# Substitutions in a nanobody designed against an AlpA family protein

The target is an AlpA family phage regulatory protein from an unclassified Bradyrhizobium, possibly a single domain of it: MSSAPTCKFFLIDELAERLPFSTVTMWRMERKGRFPRRVRISPGKVAWRKSDVEAWEADPEGWCSPTGALLGQSKVA

The starting binder is a nanobody (VHH): QVQLVETGGGLVQPGGSLRLSCTASGFISSSRSKTWYRQAPGKQRELVAVIYGLFGSTNYTDSVRGRFTISRDNTKNMVYLQMNSLKPEDTAVYYCNVATSSSWGQGTQVTVSS

Structure prediction before any mutation:
Amino acid sequence: MSSAPTCKFFLIDELAERLPFSTVTMWRMERKGRFPRRVRISPGKVAWRKSDVEAWEADPEGWCSPTGALLGQSKVA
Amino acid sequence: QVQLVETGGGLVQPGGSLRLSCTASGFISSSRSKTWYRQAPGKQRELVAVIYGLFGSTNYTDSVRGRFTISRDNTKNMVYLQMNSLKPEDTAVYYCNVATSSSWGQGTQVTVSS
């Protein structure tokens, strides 16, 4: 089994061991731009980039994704 | 499996201070967040403060911001909550937790009464 793709990502169970948020809470925070968006790494499987989560952890209150920062703004292509 | 024991609660007058401690039995990776929650009678348990593992960044619920300080000592498996300028509405049982654990200790009672 190759280990390469997941070494740059946190899977959901790895995030649950680090952070105090339920899956539902994380989804809500992602939609509001207050937590990094998950990415699809294969059919039916999602993950978060480690670099994104670590950047969020550095300033959880101040962190804002570009998508979430567009409150009522024009859609980003 | 990690067991958590909360201590430091008590009866205090408004404006007073208390320092809560949470002791963990067993190993807890420093990368795991630690939290304080509280539950007042008839209310749902609510998040009070969190300290994240990687950089020790913190966050607080609005009603305690500026009055409460969460801190940790990873070498002793300890997490603390310094509570200053206490108000009657801070009366609750306080619990610590690690990441998204569903296991809870008995908590420690904080009572703020005039």

The site has two helix-and-loop segments. Target Ala16 to Phe21 mainly meets the binder's CDR1 and CDR3, while target Glu54 to Glu61 faces CDR2 and framework Arg65. Numbering is sequential along each chain, not an antibody scheme, and substitutions are always in the binder. All structures and outcomes are computed predictions, with no experimental check.

Mutant 1. Ser31Ile+Phe55Tyr+Ala99Gly is a better predicted binder than the start and becomes the running best. In CDR1, Ile31 rests against target Arg18, which serine only grazed. In CDR2, Tyr55 keeps phenylalanine's contacts with target Glu57 and Ala58. In CDR3, Gly99 trades alanine's packing against target Glu17 and Arg18 for glancing contacts. Isoleucine may suit arginine's aliphatic stem, but no substitution is isolated.

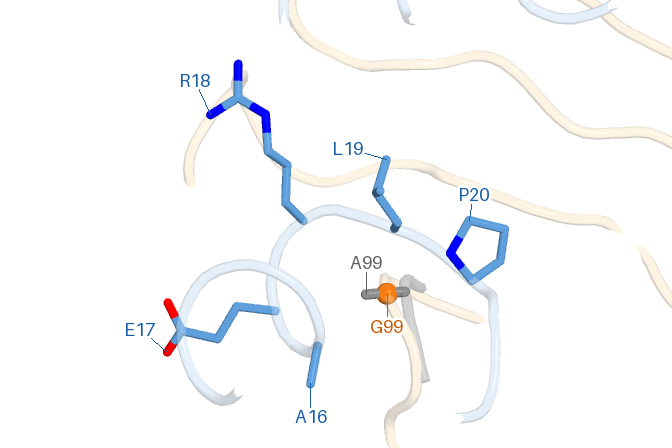
Ala99Gly beside target Ala16 to Pro20, with the old side chain gray, the new one orange and target residues blue. Each close-up shows one of several predicted models, with close polar atoms joined by dashes; the description keeps to bonds found in a majority of the models.

Mutant 2. Arg32Val+Gly53His+Thr100Asp gives a large predicted loss, and the binder cannot be placed reliably. Binder Arg32, Gly53 and Thr100 hydrogen-bond to target Glu17, Glu57 and Ala16, respectively. Valine cannot form side-chain hydrogen bonds, histidine adds bulk, and aspartate would bring charge to target Pro20 and Phe21. Any could be responsible.

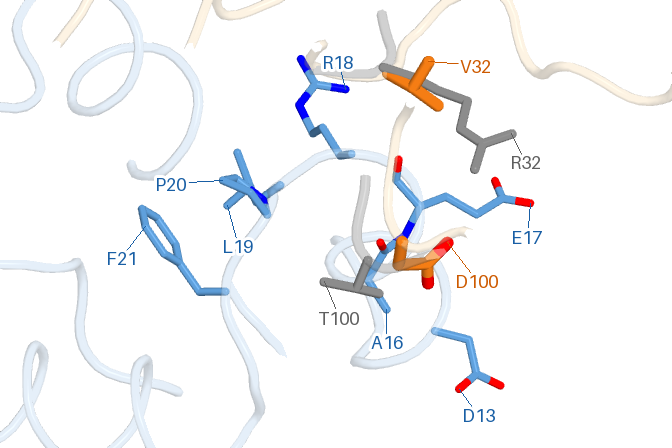
Thr100Asp and Arg32Val overlaid on the earlier pose, near target Ala16 to Phe21.

Mutant 3. With Gly53Arg alone, predicted affinity is much lower and the binding geometry is uncertain. Gly53, in CDR2, hydrogen-bonds through its backbone to target Glu57. Although arginine could complement that acidic residue, the loop probably needs glycine's small size or backbone flexibility.

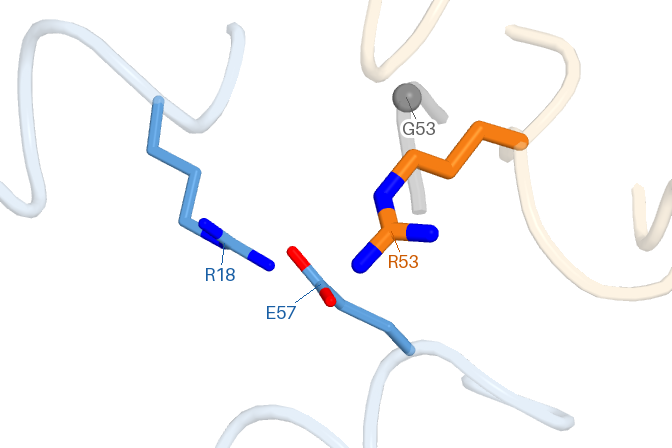
Gly53Arg with target Arg18 and Glu57.

Mutant 4. Tyr52Leu+Leu54Phe+Tyr55Phe is strongly disfavored by the calculation, which finds no dependable complex. Binder Tyr52 bridges both segments, contacting target Leu19 to Phe21, Trp56, Glu57 and Pro60, and leucine may fill that largely nonpolar surface poorly. Phe54 could also crowd target Glu54 and Glu57. Phe55, already present at the start, is the least likely cause.

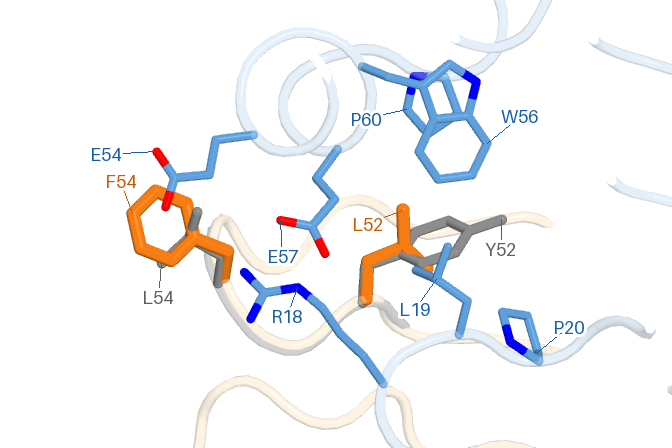
Tyr52Leu and Leu54Phe among target Leu19, Pro20, Glu54, Trp56, Glu57 and Pro60.

Mutant 5. Ile31Leu+Gly53Glu+Tyr55Glu is a much poorer predicted binder, with no well-defined placement. Leucine reshapes the contact with target Arg18, while both new glutamates would lie near target Glu57. Charge repulsion is plausible, although losing Gly53 may suffice.

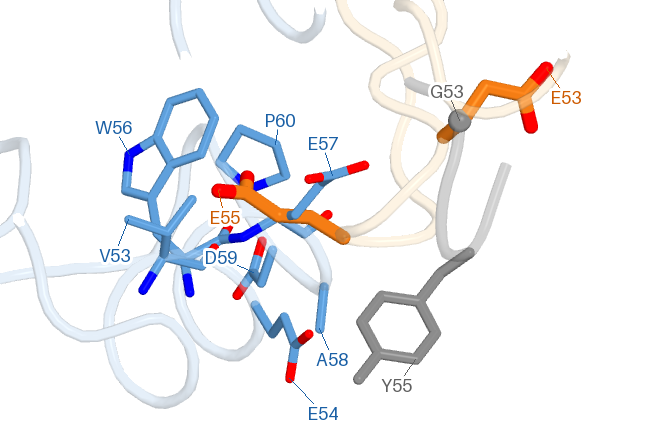
Tyr55Glu and Gly53Glu overlaid on the earlier pose, near target Glu54, Glu57 and Ala58.

Mutant 6. For Gly53Gln+Tyr55Ser+Asn59Ser, the predicted effect is strongly negative and the interface is unresolved. The serines remove the ring lying against target Glu57 and Ala58 and the amide of binder Asn59, which hydrogen-bonds to target Glu61. Gly53 again gains a side chain, this time uncharged.

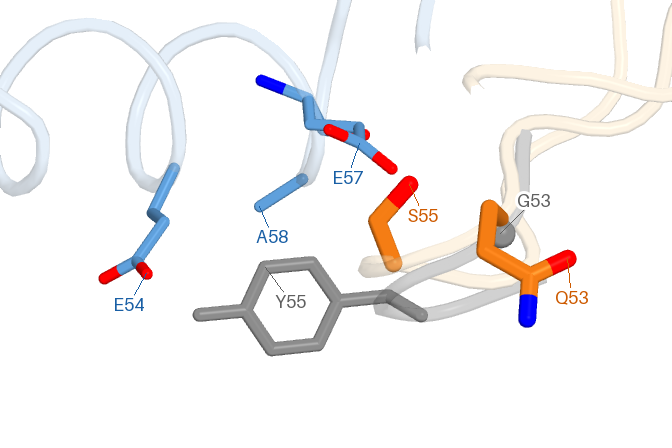
Tyr55Ser and Gly53Gln overlaid on the earlier pose, with target Glu54, Glu57 and Ala58.

Mutant 7. Gly99Ser leaves predicted affinity essentially unchanged and is not carried forward. Where glycine only brushed the target, serine contacts target Glu17 and hydrogen-bonds to its backbone. The bond may merely repay the cost of taking the hydroxyl out of water.

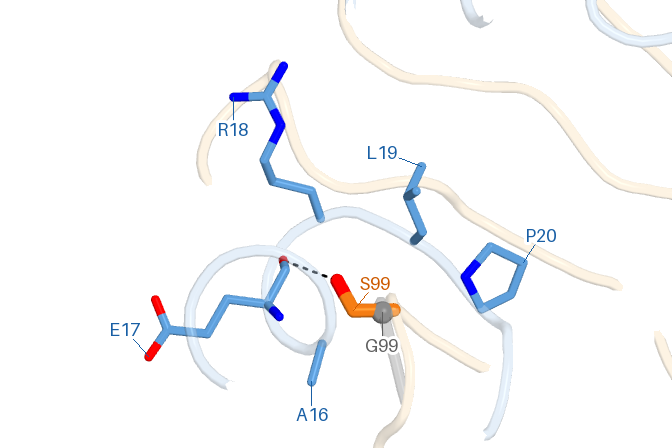
Gly99Ser beside target Ala16 to Pro20.

Mutant 8. Ile31Met+Tyr55Thr+Ser57Gly brings a large predicted loss, without a trustworthy bound structure. Binder Ser57 hydrogen-bonds to the backbone of target Glu57 and Ala58 and touches target Pro60. Removing its hydroxyl along with the Tyr55 ring may loosen CDR2, though a more flexible Met31 beside target Arg18 could contribute.

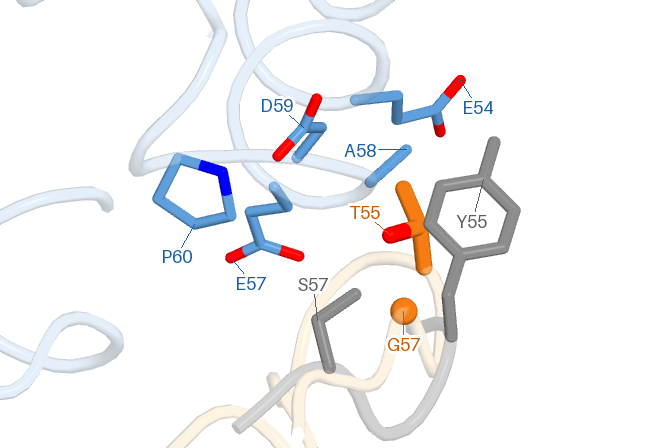
Tyr55Thr and Ser57Gly near target Glu57, Ala58 and Pro60.

Mutant 9. Predicted affinity is far lower for Ser57Tyr+Gly99Tyr+Thr100Leu, and no clear binding mode emerges. Tyrosines replace small residues near target Pro60 and Glu17, while leucine removes a hydroxyl beside target Ala16. Crowding is a possible cause, but the substitutions cannot be separated here.

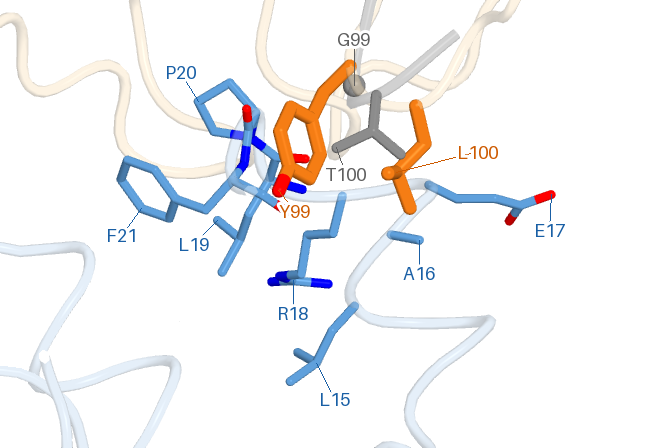
Gly99Tyr and Thr100Leu overlaid on the earlier pose, along target Leu15 to Phe21.

Mutant 10. Thr100Leu alone gives a predicted gain and becomes the running best. Leucine gives up threonine's side-chain hydrogen bond to target Ala16, but keeps the backbone bond and adds another to target Leu19. Its packing extends beyond target Pro20 and Phe21 to Ala16 and Ser22. A larger nonpolar side chain apparently suits this patch, even though binder Tyr52 loses some contacts and Gly53 its hydrogen bond. The result points to one or both tyrosines as the problem in mutant 9.

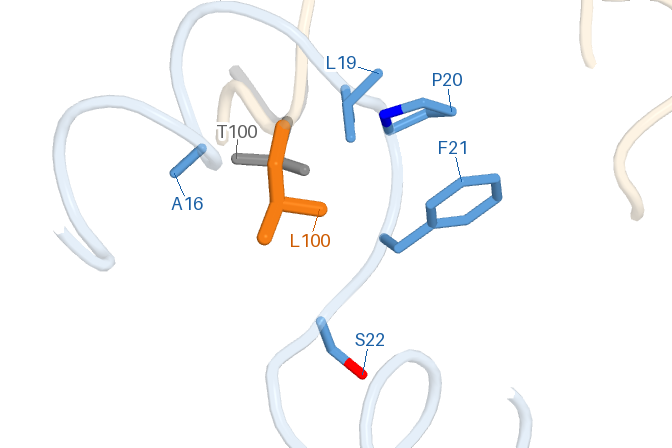
Thr100Leu with target Ala16 and Leu19 to Ser22.

Mutant 11. Arg32Tyr+Ser33Asn+Val50His is a far poorer predicted binder, with an uncertain orientation. Tyrosine cannot keep the salt bridge that binder Arg32 now makes to target Glu17. Asparagine may disturb the hydrogen bonds between binder Ser33 and the target Arg18 backbone, and histidine puts a polar ring where binder Val50 meets target Pro20.

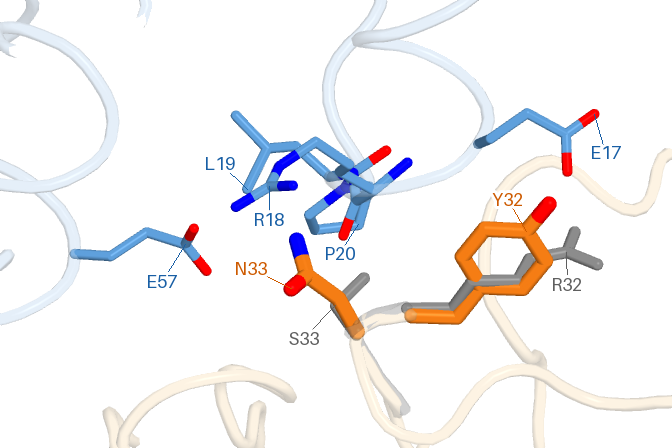
Ser33Asn and Arg32Tyr overlaid on the earlier pose, near target Glu17 to Pro20.

Mutant 12. The calculation strongly disfavors Ile31Val+Ser33Gly+Leu54Thr and settles on no reliable complex. Binder Ile31 now only skims target Arg18, so shortening it may matter least. Likelier causes are the loss of the Ser33 hydroxyl and of leucine's packing against target Glu54 and Glu57.

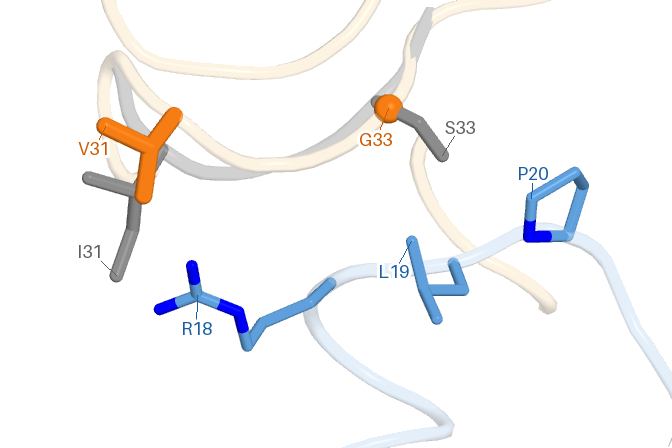
Ser33Gly and Ile31Val overlaid on the earlier pose, with target Arg18, Leu19 and Pro20.

Mutant 13. Arg32Gly+Ser33His+Leu54Phe has a strongly negative predicted effect, leaving the binder's position undetermined. Glycine removes the salt bridge to target Glu17, and rings replace smaller side chains beside target Arg18 and Glu54. Phe54 also appears in mutant 4, but neither case isolates it.

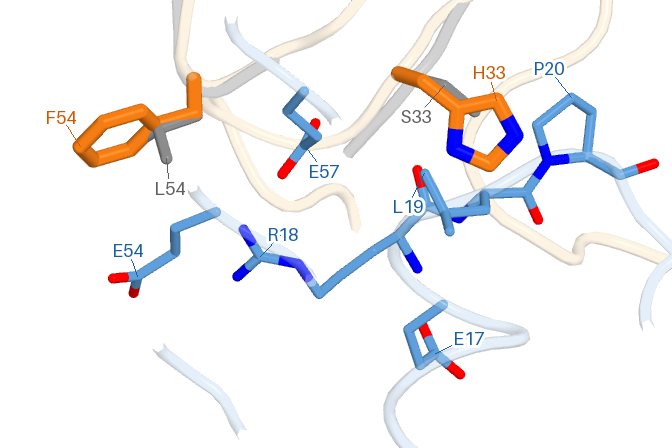
Ser33His and Leu54Phe overlaid on the earlier pose, near target Arg18, Glu54 and Glu57.

Mutant 14. Asn59Lys lowers predicted affinity and is not kept. In CDR2, lysine lies against target Glu61, which asparagine now scarcely reaches, but forms no salt bridge. Elsewhere, binder Arg32 loses its packing against target Glu17. These changes do not clearly explain the loss.

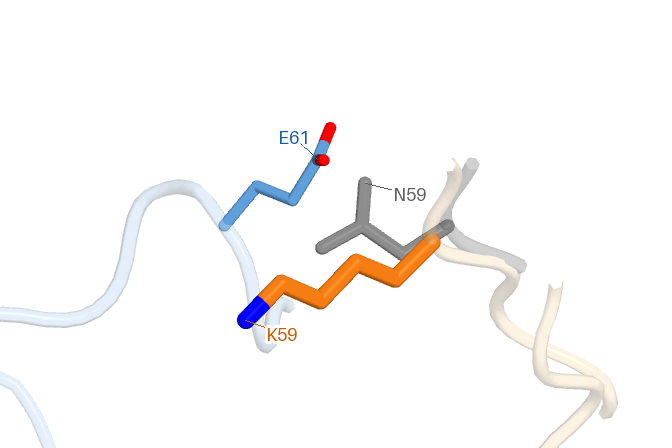
Asn59Lys with target Glu61.

Mutant 15. A large predicted loss follows Ser33Thr+Tyr52Arg+Gly53Arg, with no credible docking. Threonine adds a branch beside target Arg18, and Arg52 would bring charge to target Leu19, Phe21 and Trp56. Gly53Arg, damaging alone in mutant 3, may be sufficient, even though Gly53 is now only in slight contact with target Glu57.

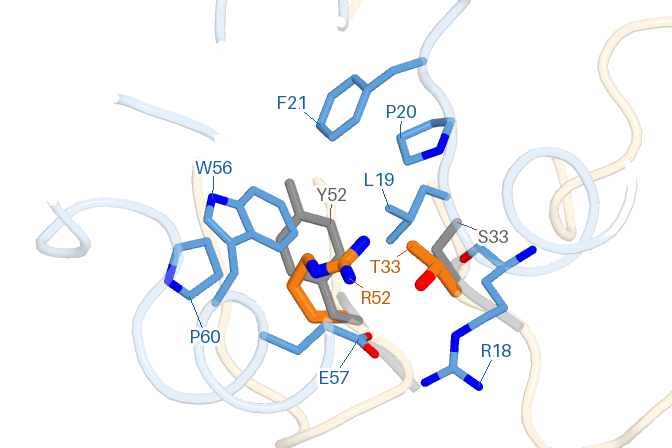
Tyr52Arg and Ser33Thr overlaid on the earlier pose, near target Arg18, Leu19, Phe21 and Trp56.

Mutant 16. For Arg32His+Ser33Thr+Gly53Asn, predicted affinity is much lower and the complex is poorly defined. Histidine, shorter and mostly neutral, is unlikely to keep the salt bridge to target Glu17. Thr33 may crowd the target Arg18 backbone, and Gly53 is again replaced.

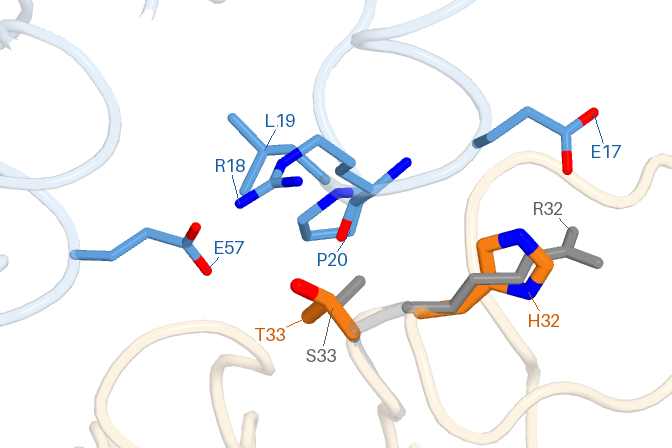
Ser33Thr and Arg32His overlaid on the earlier pose, near target Glu17 to Pro20.

Mutant 17. Lys34Arg+Tyr52Phe+Asn59Lys is favored by the calculation and becomes the running best. Phe52 keeps tyrosine's contacts with target Leu19, Phe21, Trp56 and Pro60 and adds Glu57, so the hydroxyl appears dispensable. Lys59 meets target Glu61, while position 34, in CDR1, makes no steady contact before or after. The backbones of binder Gly53 and Leu54 gain hydrogen bonds to target Glu57, and that of framework Tyr60 to target Glu61, while binder Ser57 loses its bond to target Ala58. Since Asn59Lys alone is disfavored, the gain presumably requires at least one of the other substitutions.

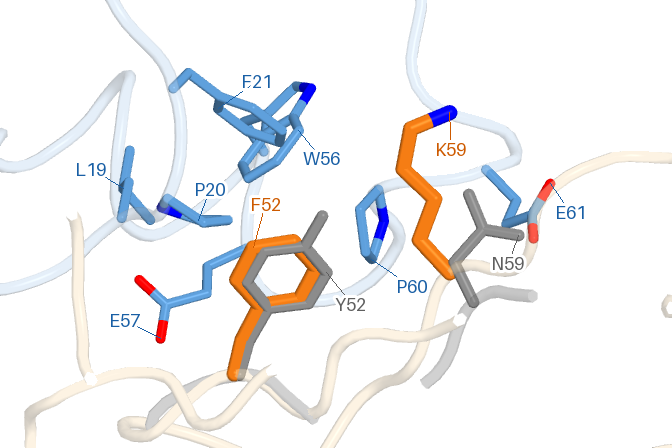
Tyr52Phe and Asn59Lys with target Leu19, Phe21, Trp56, Pro60 and Glu61.

The best design overall combines the substitutions of mutants 1, 10 and 17. It is a far better predicted binder than the start, with a confidently modelled interface.

Final sequence: QVQLVETGGGLVQPGGSLRLSCTASGFISSIRSRTWYRQAPGKQRELVAVIFGLYGSTKYTDSVRGRFTISRDNTKNMVYLQMNSLKPEDTAVYYCNVGLSSSWGQGTQVTVSS

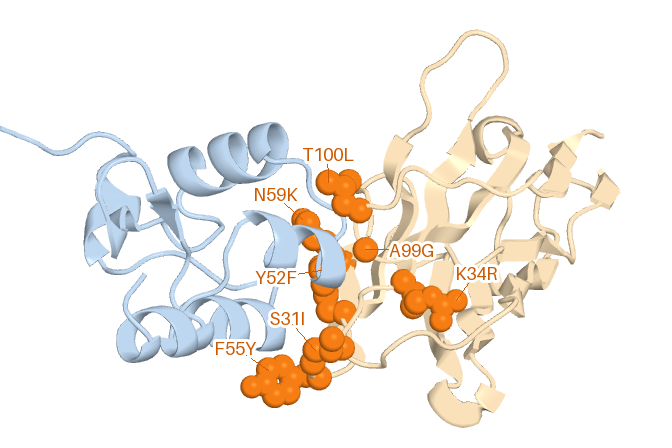
The final complex, with the target pale blue, the binder pale orange and side chains that differ from the start as orange spheres.

Against this target, the predictions favor nonpolar packing surrounded by backbone hydrogen bonds. The best-supported choices are leucine at binder position 100, against target Ala16, Pro20 and Phe21, and glycine at 53, beside target Glu57. They also favor an aromatic ring at 52, spanning target Leu19, Phe21, Trp56 and Pro60, and a small residue at 99.

The other preferences rest on contacts and combined substitutions. Binder Arg32, Ser33 and Ser57 supply hydrogen bonds to the target backbone, Ile31, Val50, Leu54 and a ring at 55 provide packing, and Arg65 pairs with target Glu61. The predictions argue against replacing Gly53, removing the rings at 52 or 55, altering Arg32 or Ser33, and placing acids near target Glu57. Adding positive charge near this acidic surface is not enough by itself for a predicted gain.